Interviewer: What is the target here?

Designer: A phosphatase of the HAD family from a Lentisphaerota bacterium, possibly one domain of the full protein. Enzymes of this family typically use an aspartate to carry out their chemistry.

Interviewer: Here are the two starting sequences, each numbered from its first residue.
The target: MKQERKIIALDIGNVCVSIHPERVIARMNLFPTPEILAVSARLECGLISEREWLDFFHEKTGHRLNDDEMIDAWNLIIGDTLSGMPEAVRGALKQGYSFVYLSDVSRFHLTECRRKCEFFHLAVDGVYSFDVGAQKPSEKMFREFERRHGTPCIYFDDRADNIEAARKFGWNAVQFKSSADFILPE
The starting binder, 67 residues long: MTAEEFYEANKKKLSKKQQKEVEEIMKDNPDPEEVVRKLIKLFRSDPGFKEFGKEFLKQVEMLEKNQ

Here is the predicted structure of the unmutated complex.
Amino acid sequence: MKQERKIIALDIGNVCVSIHPERVIARMNLFPTPEILAVSARLECGLISEREWLDFFHEKTGHRLNDDEMIDAWNLIIGDTLSGMPEAVRGALKQGYSFVYLSDVSRFHLTECRRKCEFFHLAVDGVYSFDVGAQKPSEKMFREFERRHGTPCIYFDDRADNIEAARKFGWNAVQFKSSADFILPE
Amino acid sequence: MTAEEFYEANKKKLSKKQQKEVEEIMKDNPDPEEVVRKLIKLFRSDPGFKEFGKEFLKQVEMLEKNQ
């Protein structure tokens, strides 16, 4: 019989911090196209370097921004800690749970999440798409999480497709809309 | 391509009334972030913009989801 582990798998975007695409679009003055999103997805999967991403975006924005301004503009998408989540996370820790992030993210955004999320450092690990080489809802993300941490007792994510895929993979997955959904199985 | 370039290239797909609506948002809001927010709201709420805004909204949603 497999020993129950008290590991919570936790998405970052729209679970821990709010996400604001309008801020990036406005600051870069850049219409989001499939090409632009594909290049950013490649960065999130570790398939291109940060320098390659920057060079591409400099071309698309007409060299109007320097490197730091571009990174700052890209990071504007990362908002503040979601209401109620610091309390929910600390309560779970007191009950003996641990957290591990499971997130599609670039290193740029991960750095900003560390800065913006009040409880970011309370997690014991993070499974990130740029390390795995794939994004959710790919099974590779769920398999890598399980390889490192076993099956989580519960997984929170705001995206219905991720939740559907996690459930098919055998996880107890709950679609997150607000901290009111943060209900632990024990 | 900028958001202004996209609009200029595609505005003939909208009625003159619809063009005026978009152009008033762009004119009346000096903050580019507020312009984008209001355009997203307009394209989501008004069925008359369904086809015009479809690709833009898809890409906005994909940008949000990939975080």
């Amino acid at each position: 019989m497999k020993q129950e582990r008290k590991i919570i798998a936790l998405d970052i975007g729209n679970v821990c911090v709010s996400i604001h695409p309008e801020r990036v679009i406005a600051r870069m003055n850049l219409f989001p196209t499939p090409e632009i999103l594909a290049v950013s997805a490649r960065l999130e999967c570790g398939l291109i370097s940060e320098r390659e991403w920057l060079d591409f975006f400099h071309e698309k924005t007409g060299h109007r921004l320097n490197d730091d301004e571009m990174i700052d503009a890209w990071n504007l998408i990362i908002g503040d800690t979601l209401s109620g989540m610091p309390e929910a996370v600390r309560g779970a820790l007191k009950q003996g749970y641990s957290f591990v992030y499971l997130s599609d993210v670039s290193r740029f955004h991960l750095t900003e999440c560390r800065r913006k999320c009040e409880f970011f450092h309370l997690a014991v690990d993070g499974v990130y798409s740029f390390d795995v080489g794939a994004q959710k809802p790919s099974e590779k993300m769920f398999r890598e999480f399980e390889r490192r941490h076993g099956t989580p007792c519960i997984y929170f994510d705001d995206r219905a497709d991720n939740i559907e895929a996690a459930r098919k993979f055998g996880w107890n997955a709950v679609q997150f809309k607000s901290s009111a959904d943060f209900i632990l199985p024990e | 391509m900028t958001a202004e370039e996209f609009y200029e290239a595609n505005k003939k797909k909208l009625s003159k009334k619809q063009q005026k609506e978009v152009e008033e948002i762009m004119k009346d809001n000096p903050d580019p972030e507020e312009v984008v927010r209001k355009l997203i709201k307009l394209f989501r709420s008004d069925p008359g913009f369904k086809e015009f805004g479809k690709e833009f909204l898809k890409q906005v949603e994909m940008l949000e989801k990939n975080q």
Where on the target does the binder sit?

Designer: Across a mostly nonpolar surface. The target's Pro21, Ile25, Ala26, Leu37, Ala41 and Trp74 lie in helices, and Phe31 and Pro32 in a loop between them. Polar groups fringe it: Glu22, Arg23, Glu44, and Asn14 in another loop. The binder covers this mainly with its helices 3 and 4, while its first residues and helix 1 reach Asn29 and Phe31. Nobody has measured binding here: the structures and the effects we discuss all come from a structure prediction model.

Interviewer: Begin with helix 4 of the binder, and Gln59→Glu. True or false: the model expects this mutant to outbind the working design, which for now is the starting binder?

Designer: False; it is predicted to underperform, so the starting binder stays. Gln59 lies against the target's Pro32, Thr33, Pro34 and Leu37. Glu59 keeps most of that and touches Phe31 instead of Thr33. The likely problem is a negative charge placed on a largely nonpolar patch, with no positive partner among its contacts.

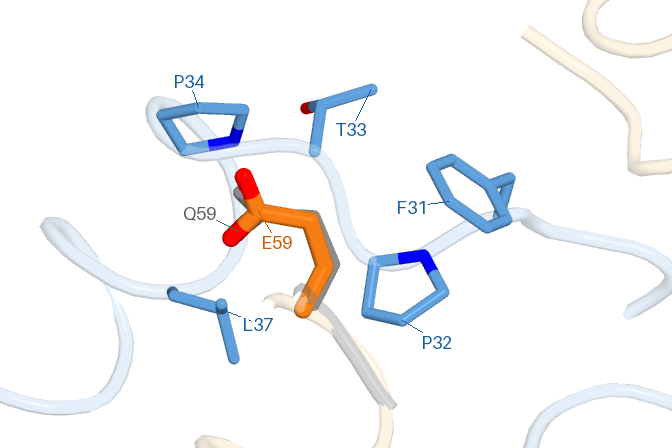
Close-up of Gln59→Glu, with the old side chain in gray, the new one in orange, and the target's Phe31, Pro32, Thr33, Pro34 and Leu37 in blue. Only one of the repeated predictions is pictured each time, with dashes for its possible hydrogen bonds; the discussion ignores those that don't recur across predictions.

Interviewer: Further along the same helix, does Glu64→Leu leave the predicted affinity intact?

Designer: No, predicted affinity drops, and by a large margin, so Glu64 stays. It hydrogen-bonds to the target's Asn14 while resting on Ile19 and Pro21. Leu64 still rests on both, but the hydrogen bond is gone. Leucine cannot replace it, which probably leaves Asn14 without its polar partner.

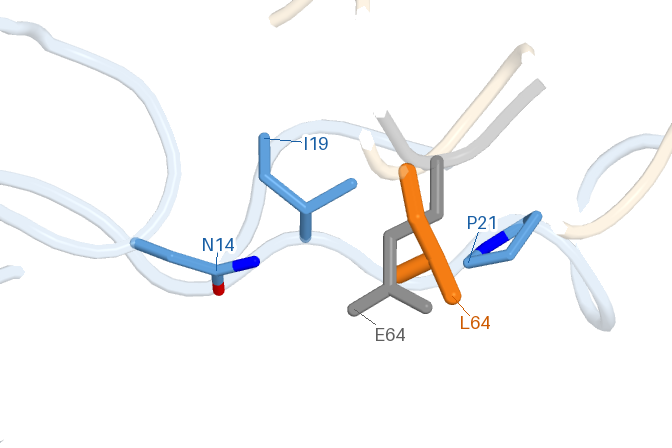
Close-up of Glu64→Leu beside the target's Asn14, Ile19 and Pro21.

Interviewer: If Phe56→Arg, also in helix 4, were adopted, would it be worth keeping for binding?

Designer: No, binding is predicted to decline with it, and the change is dropped. Phe56 covers the target's Ile25, Phe31 and Pro32; Arg56 holds on to Phe31 alone. A charged side chain is probably a poor substitute for an aromatic ring against such nonpolar neighbors.

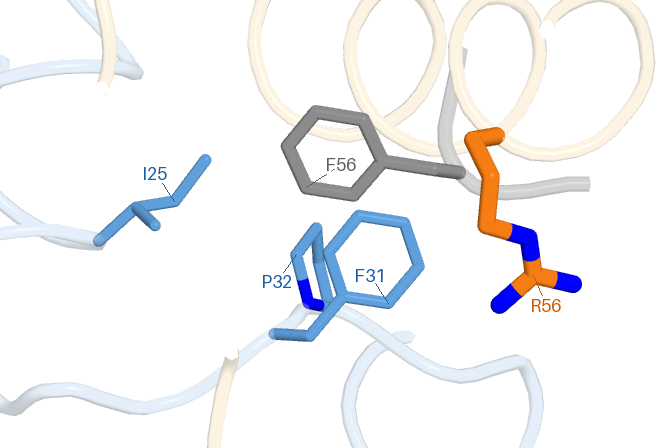
Close-up of Phe56→Arg beside the target's Ile25, Phe31 and Pro32.

Interviewer: Near the end of helix 4 there is Asn66→Leu. True or false: this mutant is predicted to outperform the working design?

Designer: True, it is predicted to outperform it, so Leu66 is carried forward. Asn66 only grazes the target's Glu44, Asp104 and Arg159. Leu66 settles against Leu37, Ala41 and Glu44 instead. The gain plausibly comes from a nonpolar side chain meeting nonpolar surface that asparagine leaves uncovered.

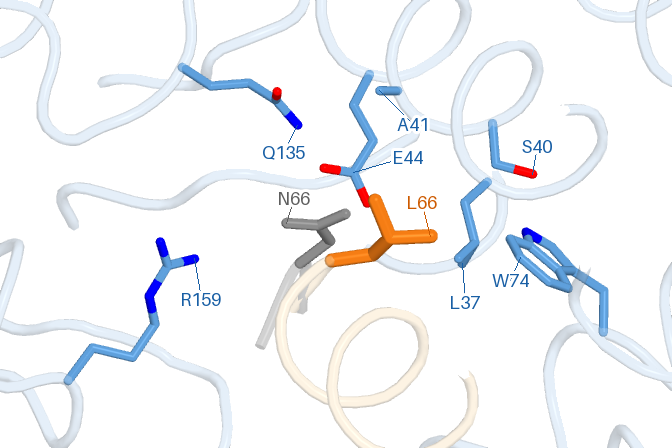
Close-up of Asn66→Leu, with the target's Leu37, Ala41, Glu44 and Arg159 among the residues drawn.

Interviewer: Then try a bigger side chain there. Does Leu66→Tyr leave the predicted affinity of the new working design intact?

Designer: No, predicted affinity drops, and Leu66 stays. Tyr66 loses the target's Leu37 and Ala41 and makes only glancing contact with Glu44, Asp104, Gln135 and Arg159. Tyrosine is larger and carries a polar hydroxyl, and it seems not to fit where leucine does.

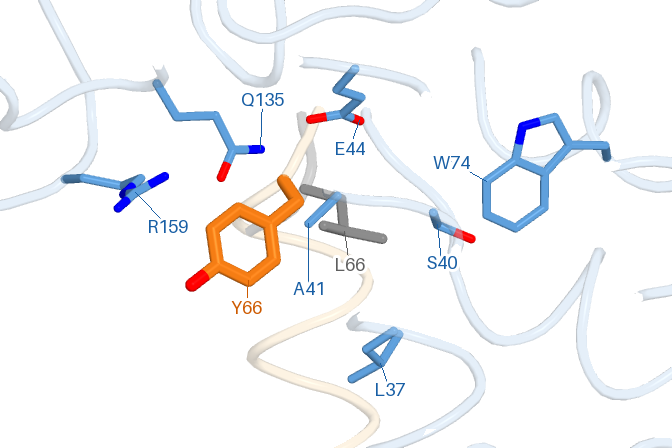
Close-up of Leu66→Tyr, with the target's Leu37, Ala41, Glu44 and Gln135 among the residues drawn.

Interviewer: Next, two changes made together in helix 4: Gln59→Asn and Met62→Ser. Would the pair be worth keeping?

Designer: Yes, binding is predicted to improve with the pair, and both changes are kept. The contacts don't explain why. Asn59 still touches the target's Phe31 and Pro32 but gives up Pro34, and Ser62 stays against Leu37 just as Met62 does. Both new side chains are smaller, and nothing here shows which one matters.

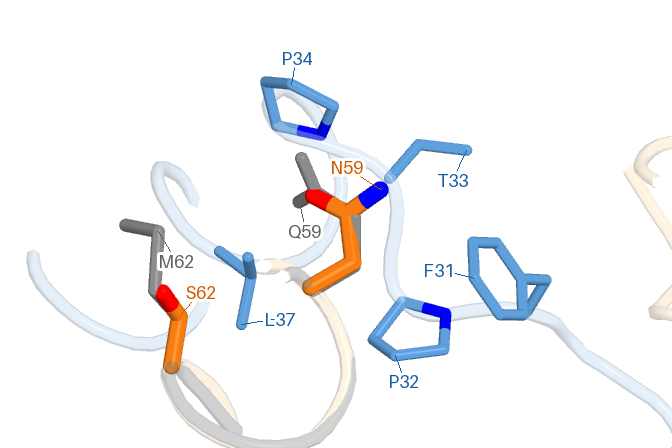
Close-up of Gln59→Asn and Met62→Ser beside the target's Phe31, Pro32, Thr33, Pro34 and Leu37.

Interviewer: Over to helix 3, with Arg37→Lys. True or false: the mutant is predicted to outbind the working design?

Designer: False, the two are predicted to tie, and Arg37 stays. Arginine just brushes the target's Glu22, while Lys37 sits more closely against it. Both side chains are long and positively charged, which suits an acidic neighbor and may be why the swap makes so little difference.

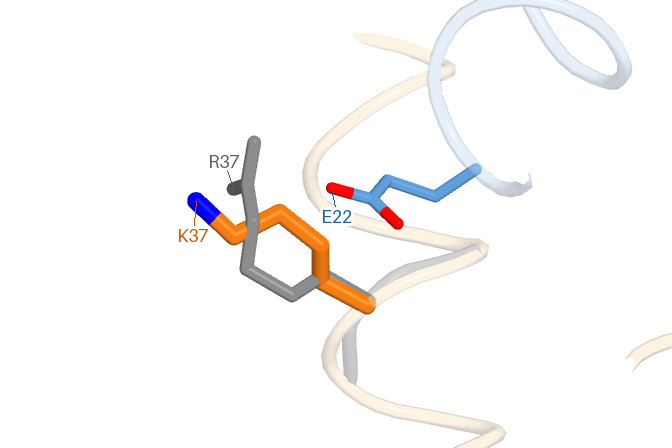
Close-up of Arg37→Lys beside the target's Glu22.

Interviewer: Another pair: Phe6→Val in helix 1 and Asn59→Phe in helix 4. Does it leave predicted affinity intact?

Designer: No, predicted affinity drops sharply, and neither change is kept. Val6 still touches the target's Phe31, though with a smaller side chain. Phe59 reaches Ile25, Pro32, Ile36 and Leu37 but leaves Phe31. Elsewhere, the binder's Met1 loses Thr33 and its Pro32 loses Ala26. The added contacts evidently don't rescue the pair, and the blame can't be divided between the two changes.

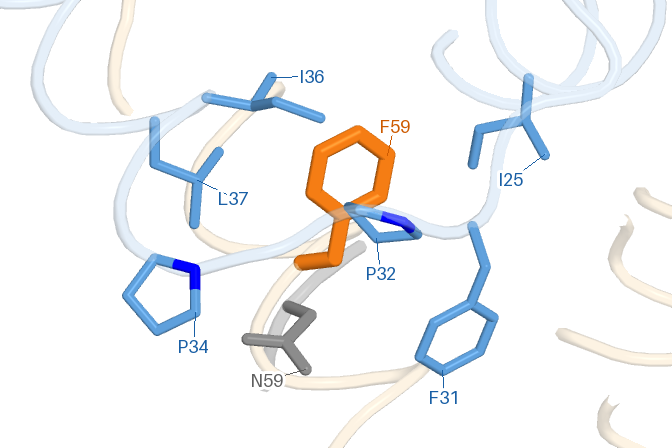
Close-up of Asn59→Phe, with the target's Ile25, Phe31, Pro32, Ile36 and Leu37 among the residues drawn.

Interviewer: Back to position 66, where a target glutamate is close by. If Leu66→Arg were adopted, would it be worth keeping?

Designer: No, binding is predicted to decline with it, so Leu66 remains. In the current working design, Leu66 touches the target's Ala41 and Glu44; Arg66 keeps only Glu44. The binder's Arg37 gains a salt bridge with Glu22, but that doesn't make up the difference. A charged side chain probably gives up too much of the nonpolar contact.

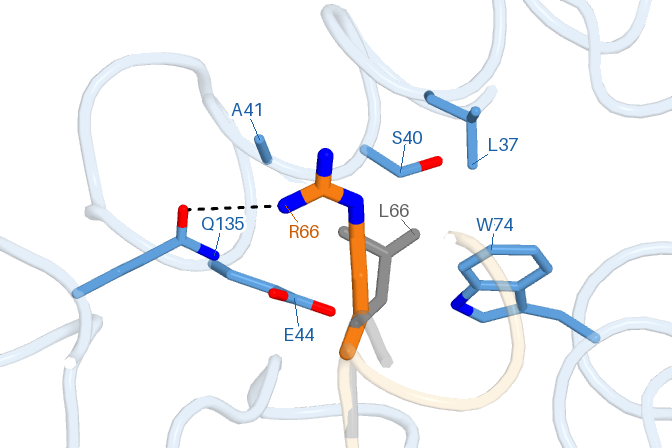
Close-up of Leu66→Arg, with the target's Leu37, Ala41, Glu44 and Trp74 among the residues drawn.

Interviewer: Helix 4 also carries Leu63. True or false: the Leu63→Val mutant is predicted to outperform the working design?

Designer: False, it is predicted to underperform by a wide margin, and Leu63 stays. Leu63 touches six target residues: Pro21, Ile25, Pro32, Leu37, Trp74 and Ile77. Val63 keeps Pro21, Pro32 and Leu37 and loses the other three. Valine is shorter, so it probably leaves part of this nonpolar pocket unfilled.

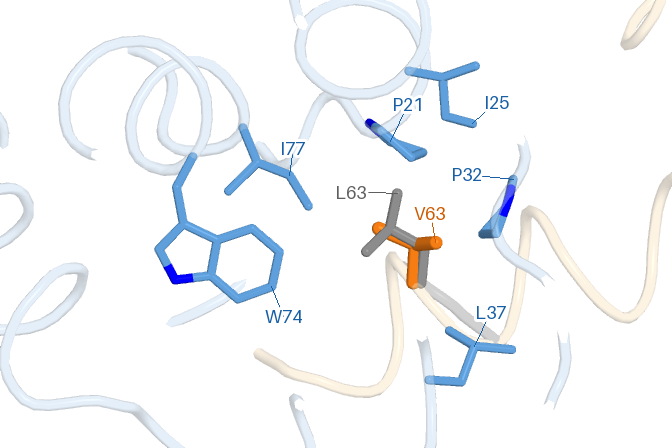
Close-up of Leu63→Val beside the target's Pro21, Ile25, Pro32, Leu37, Trp74 and Ile77.

Interviewer: Isoleucine has as many carbons as leucine. Does Leu63→Ile leave predicted affinity intact?

Designer: No, predicted affinity again drops by a large amount, and the change is rejected. Ile63 keeps the target's Trp74, along with Pro21, Pro32 and Leu37, but loses Ile25 and Ile77. With size matched, shape is the likelier culprit: isoleucine, like valine, branches right next to the backbone, while leucine branches farther out.

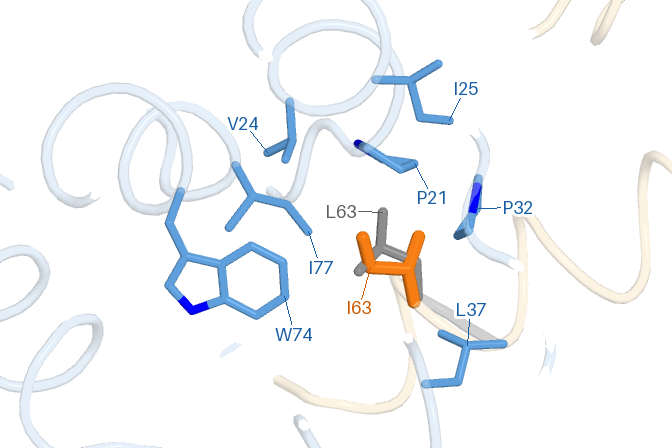
Close-up of Leu63→Ile, with the target's Pro21, Ile25, Leu37, Trp74 and Ile77 among the residues drawn.

Interviewer: At position 37, lysine and arginine look interchangeable. Would an aromatic, Arg37→Phe, be worth keeping?

Designer: No, binding is predicted to decline badly with it, and Arg37 stays. The contacts at this position don't account for the size of the loss, since Phe37 brushes the target's Glu22 much as Arg37 does. Phenylalanine does lack the positive charge that arginine and lysine share, which may be part of it. There are also small shifts elsewhere, with Met1 losing Thr33 and Asn59 trading Phe31 for a hydrogen bond to the backbone of Pro32.

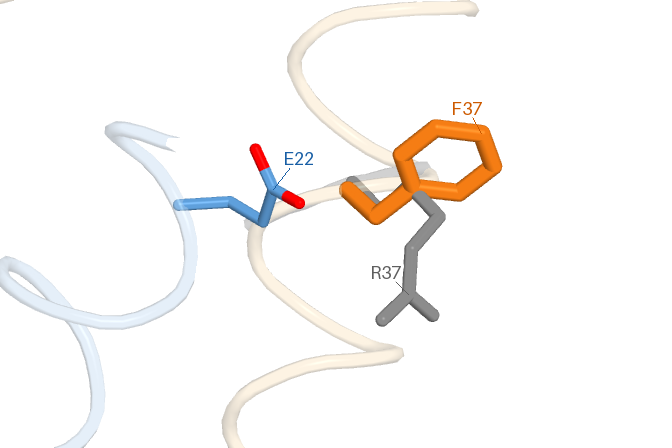
Close-up of Arg37→Phe beside the target's Glu22.

Interviewer: A further pair: Pro32→Tyr in the binder's helix 3 and Leu66→Met in helix 4. True or false: this mutant is predicted to outbind the working design?

Designer: False, it is predicted to underperform, so Pro32 and Leu66 both stay. The contacts point the other way. Tyr32 keeps the target's Ala26 and adds Asn29, and Met66 touches Leu37, Ser40, Ala41 and Glu44, more than Leu66 does. So the contacts leave the result unexplained, and neither change can be singled out.

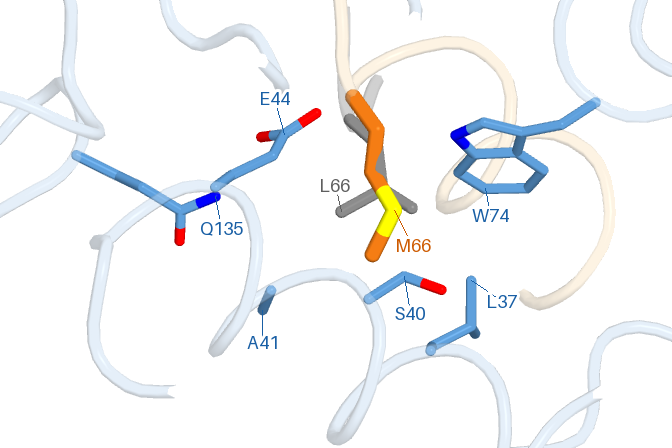
Close-up of Leu66→Met, with the target's Leu37, Ser40, Ala41 and Glu44 among the residues drawn.

Interviewer: At the start of helix 1, does Ala3→Asn leave predicted affinity intact?

Designer: No, predicted affinity actually increases, and Asn3 joins the working design. Ala3 barely meets the target's Asn29 and Phe31. Asn3's side chain hydrogen-bonds to the backbone of Ile25 and Phe31 and to Asn29, and the binder's own backbone at this position also bonds to Asn29. A polar side chain probably suits this spot because it can form hydrogen bonds that alanine cannot.

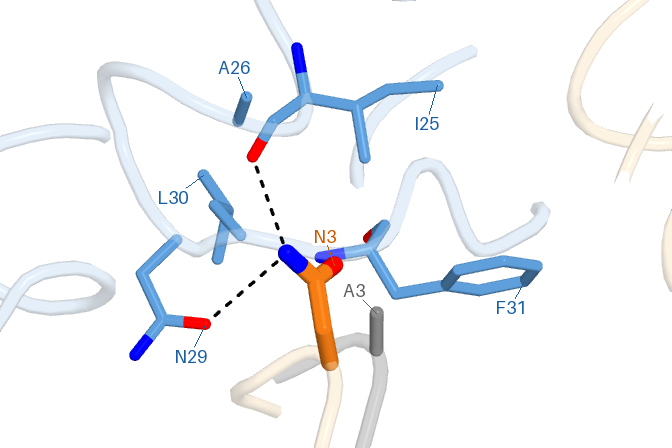
Close-up of Ala3→Asn, with the target's Ile25, Asn29 and Phe31 among the residues drawn.

Interviewer: Nearby in helix 1, would Phe6→Asp be worth keeping?

Designer: No, binding is predicted to decline steeply with it, and Phe6 stays. Asp6 still touches the target's Phe31, but a small charged group has replaced an aromatic ring against another aromatic ring, which is probably a poor match. The backbone hydrogen bond between the binder's Met1 and Phe31 also disappears. New polar contacts from Asn3 and Arg37 don't offset this.

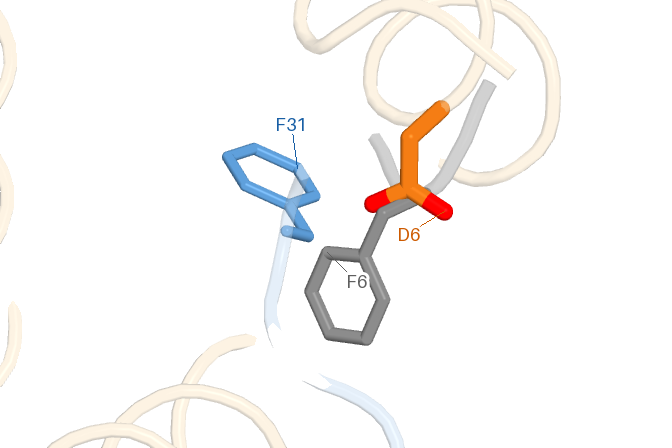
Close-up of Phe6→Asp beside the target's Phe31.

Interviewer: Helix 3 has a valine facing the target. True or false: Val36→Ala is predicted to outperform the working design?

Designer: False, it is predicted to underperform, and Val36 stays. Valine rests on the target's Glu22, Ile25 and Ala26, while Ala36 reaches only Glu22. The smaller side chain likely leaves the nonpolar part of that contact empty.

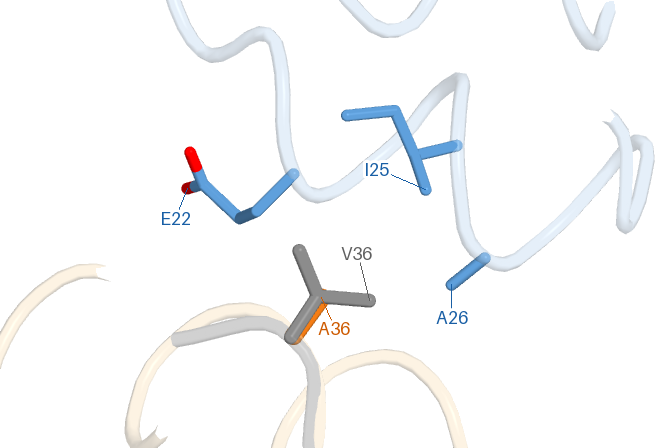
Close-up of Val36→Ala beside the target's Glu22, Ile25 and Ala26.

Interviewer: And position 66 with the other long positive side chain: does Leu66→Lys leave predicted affinity intact?

Designer: No, predicted affinity drops, and Leu66 stays. Lys66 leaves the target's Ala41 and only skims Glu44 and Asp104. As with arginine, having acidic residues nearby doesn't seem to repay the lost nonpolar contact.

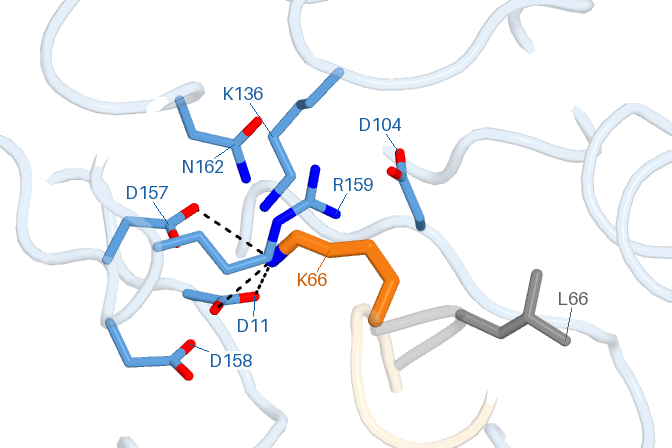
Close-up of Leu66→Lys, with the target's Asp11, Asp104 and Arg159 among the residues drawn.

Interviewer: So which design comes out on top?

Designer: The one carrying Ala3→Asn, Gln59→Asn, Met62→Ser and Asn66→Leu. It is predicted to bind far better than the starting binder.
The final sequence: MTNEEFYEANKKKLSKKQQKEVEEIMKDNPDPEEVVRKLIKLFRSDPGFKEFGKEFLKNVESLEKLQ

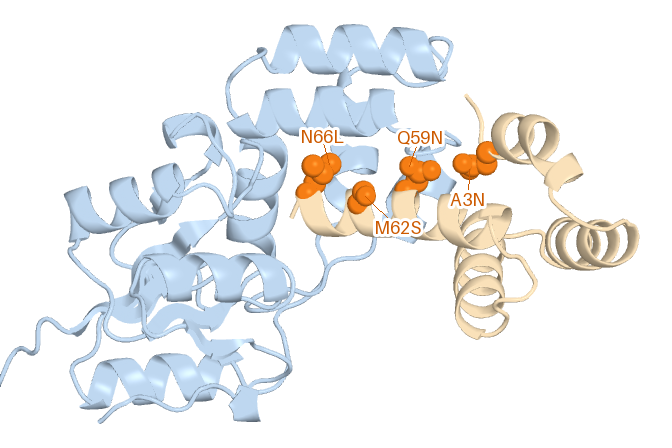
The whole final complex, with the target in pale blue, the binder in pale orange, and the side chains that differ from the start as orange spheres.

Interviewer: What does this target want from a binder, then?

Designer: Above all, the predictions favor well-shaped nonpolar side chains over its nonpolar center. Leucine at 63 is the clearest case, since both valine and isoleucine cost a great deal. Position 66 also favors leucine: asparagine, tyrosine, arginine and lysine all do worse there. Methionine is less certain, because it was only tried alongside Pro32→Tyr. At 36, valine is preferred to alanine.

Interviewer: And around the target's Phe31?

Designer: Phenylalanine at 6 and 56. Aspartate at 6 and arginine at 56 are both predicted to hurt, as is glutamate at 59, so charge looks unwelcome there. Asparagine at 59 and serine at 62 are favored only as a pair.

Interviewer: Where do polar groups belong?

Designer: Where they have a partner. The predictions favor glutamate at 64, bonded to the target's Asn14, and asparagine at 3, bonded around Asn29. Near Glu22, position 37 accepts arginine or lysine but not phenylalanine. What to avoid is trading nonpolar contact for charge, or a matched hydrogen bond for grease. And a longer list of contacts is no guarantee: two of the pairs gain contacts and are still predicted to bind worse.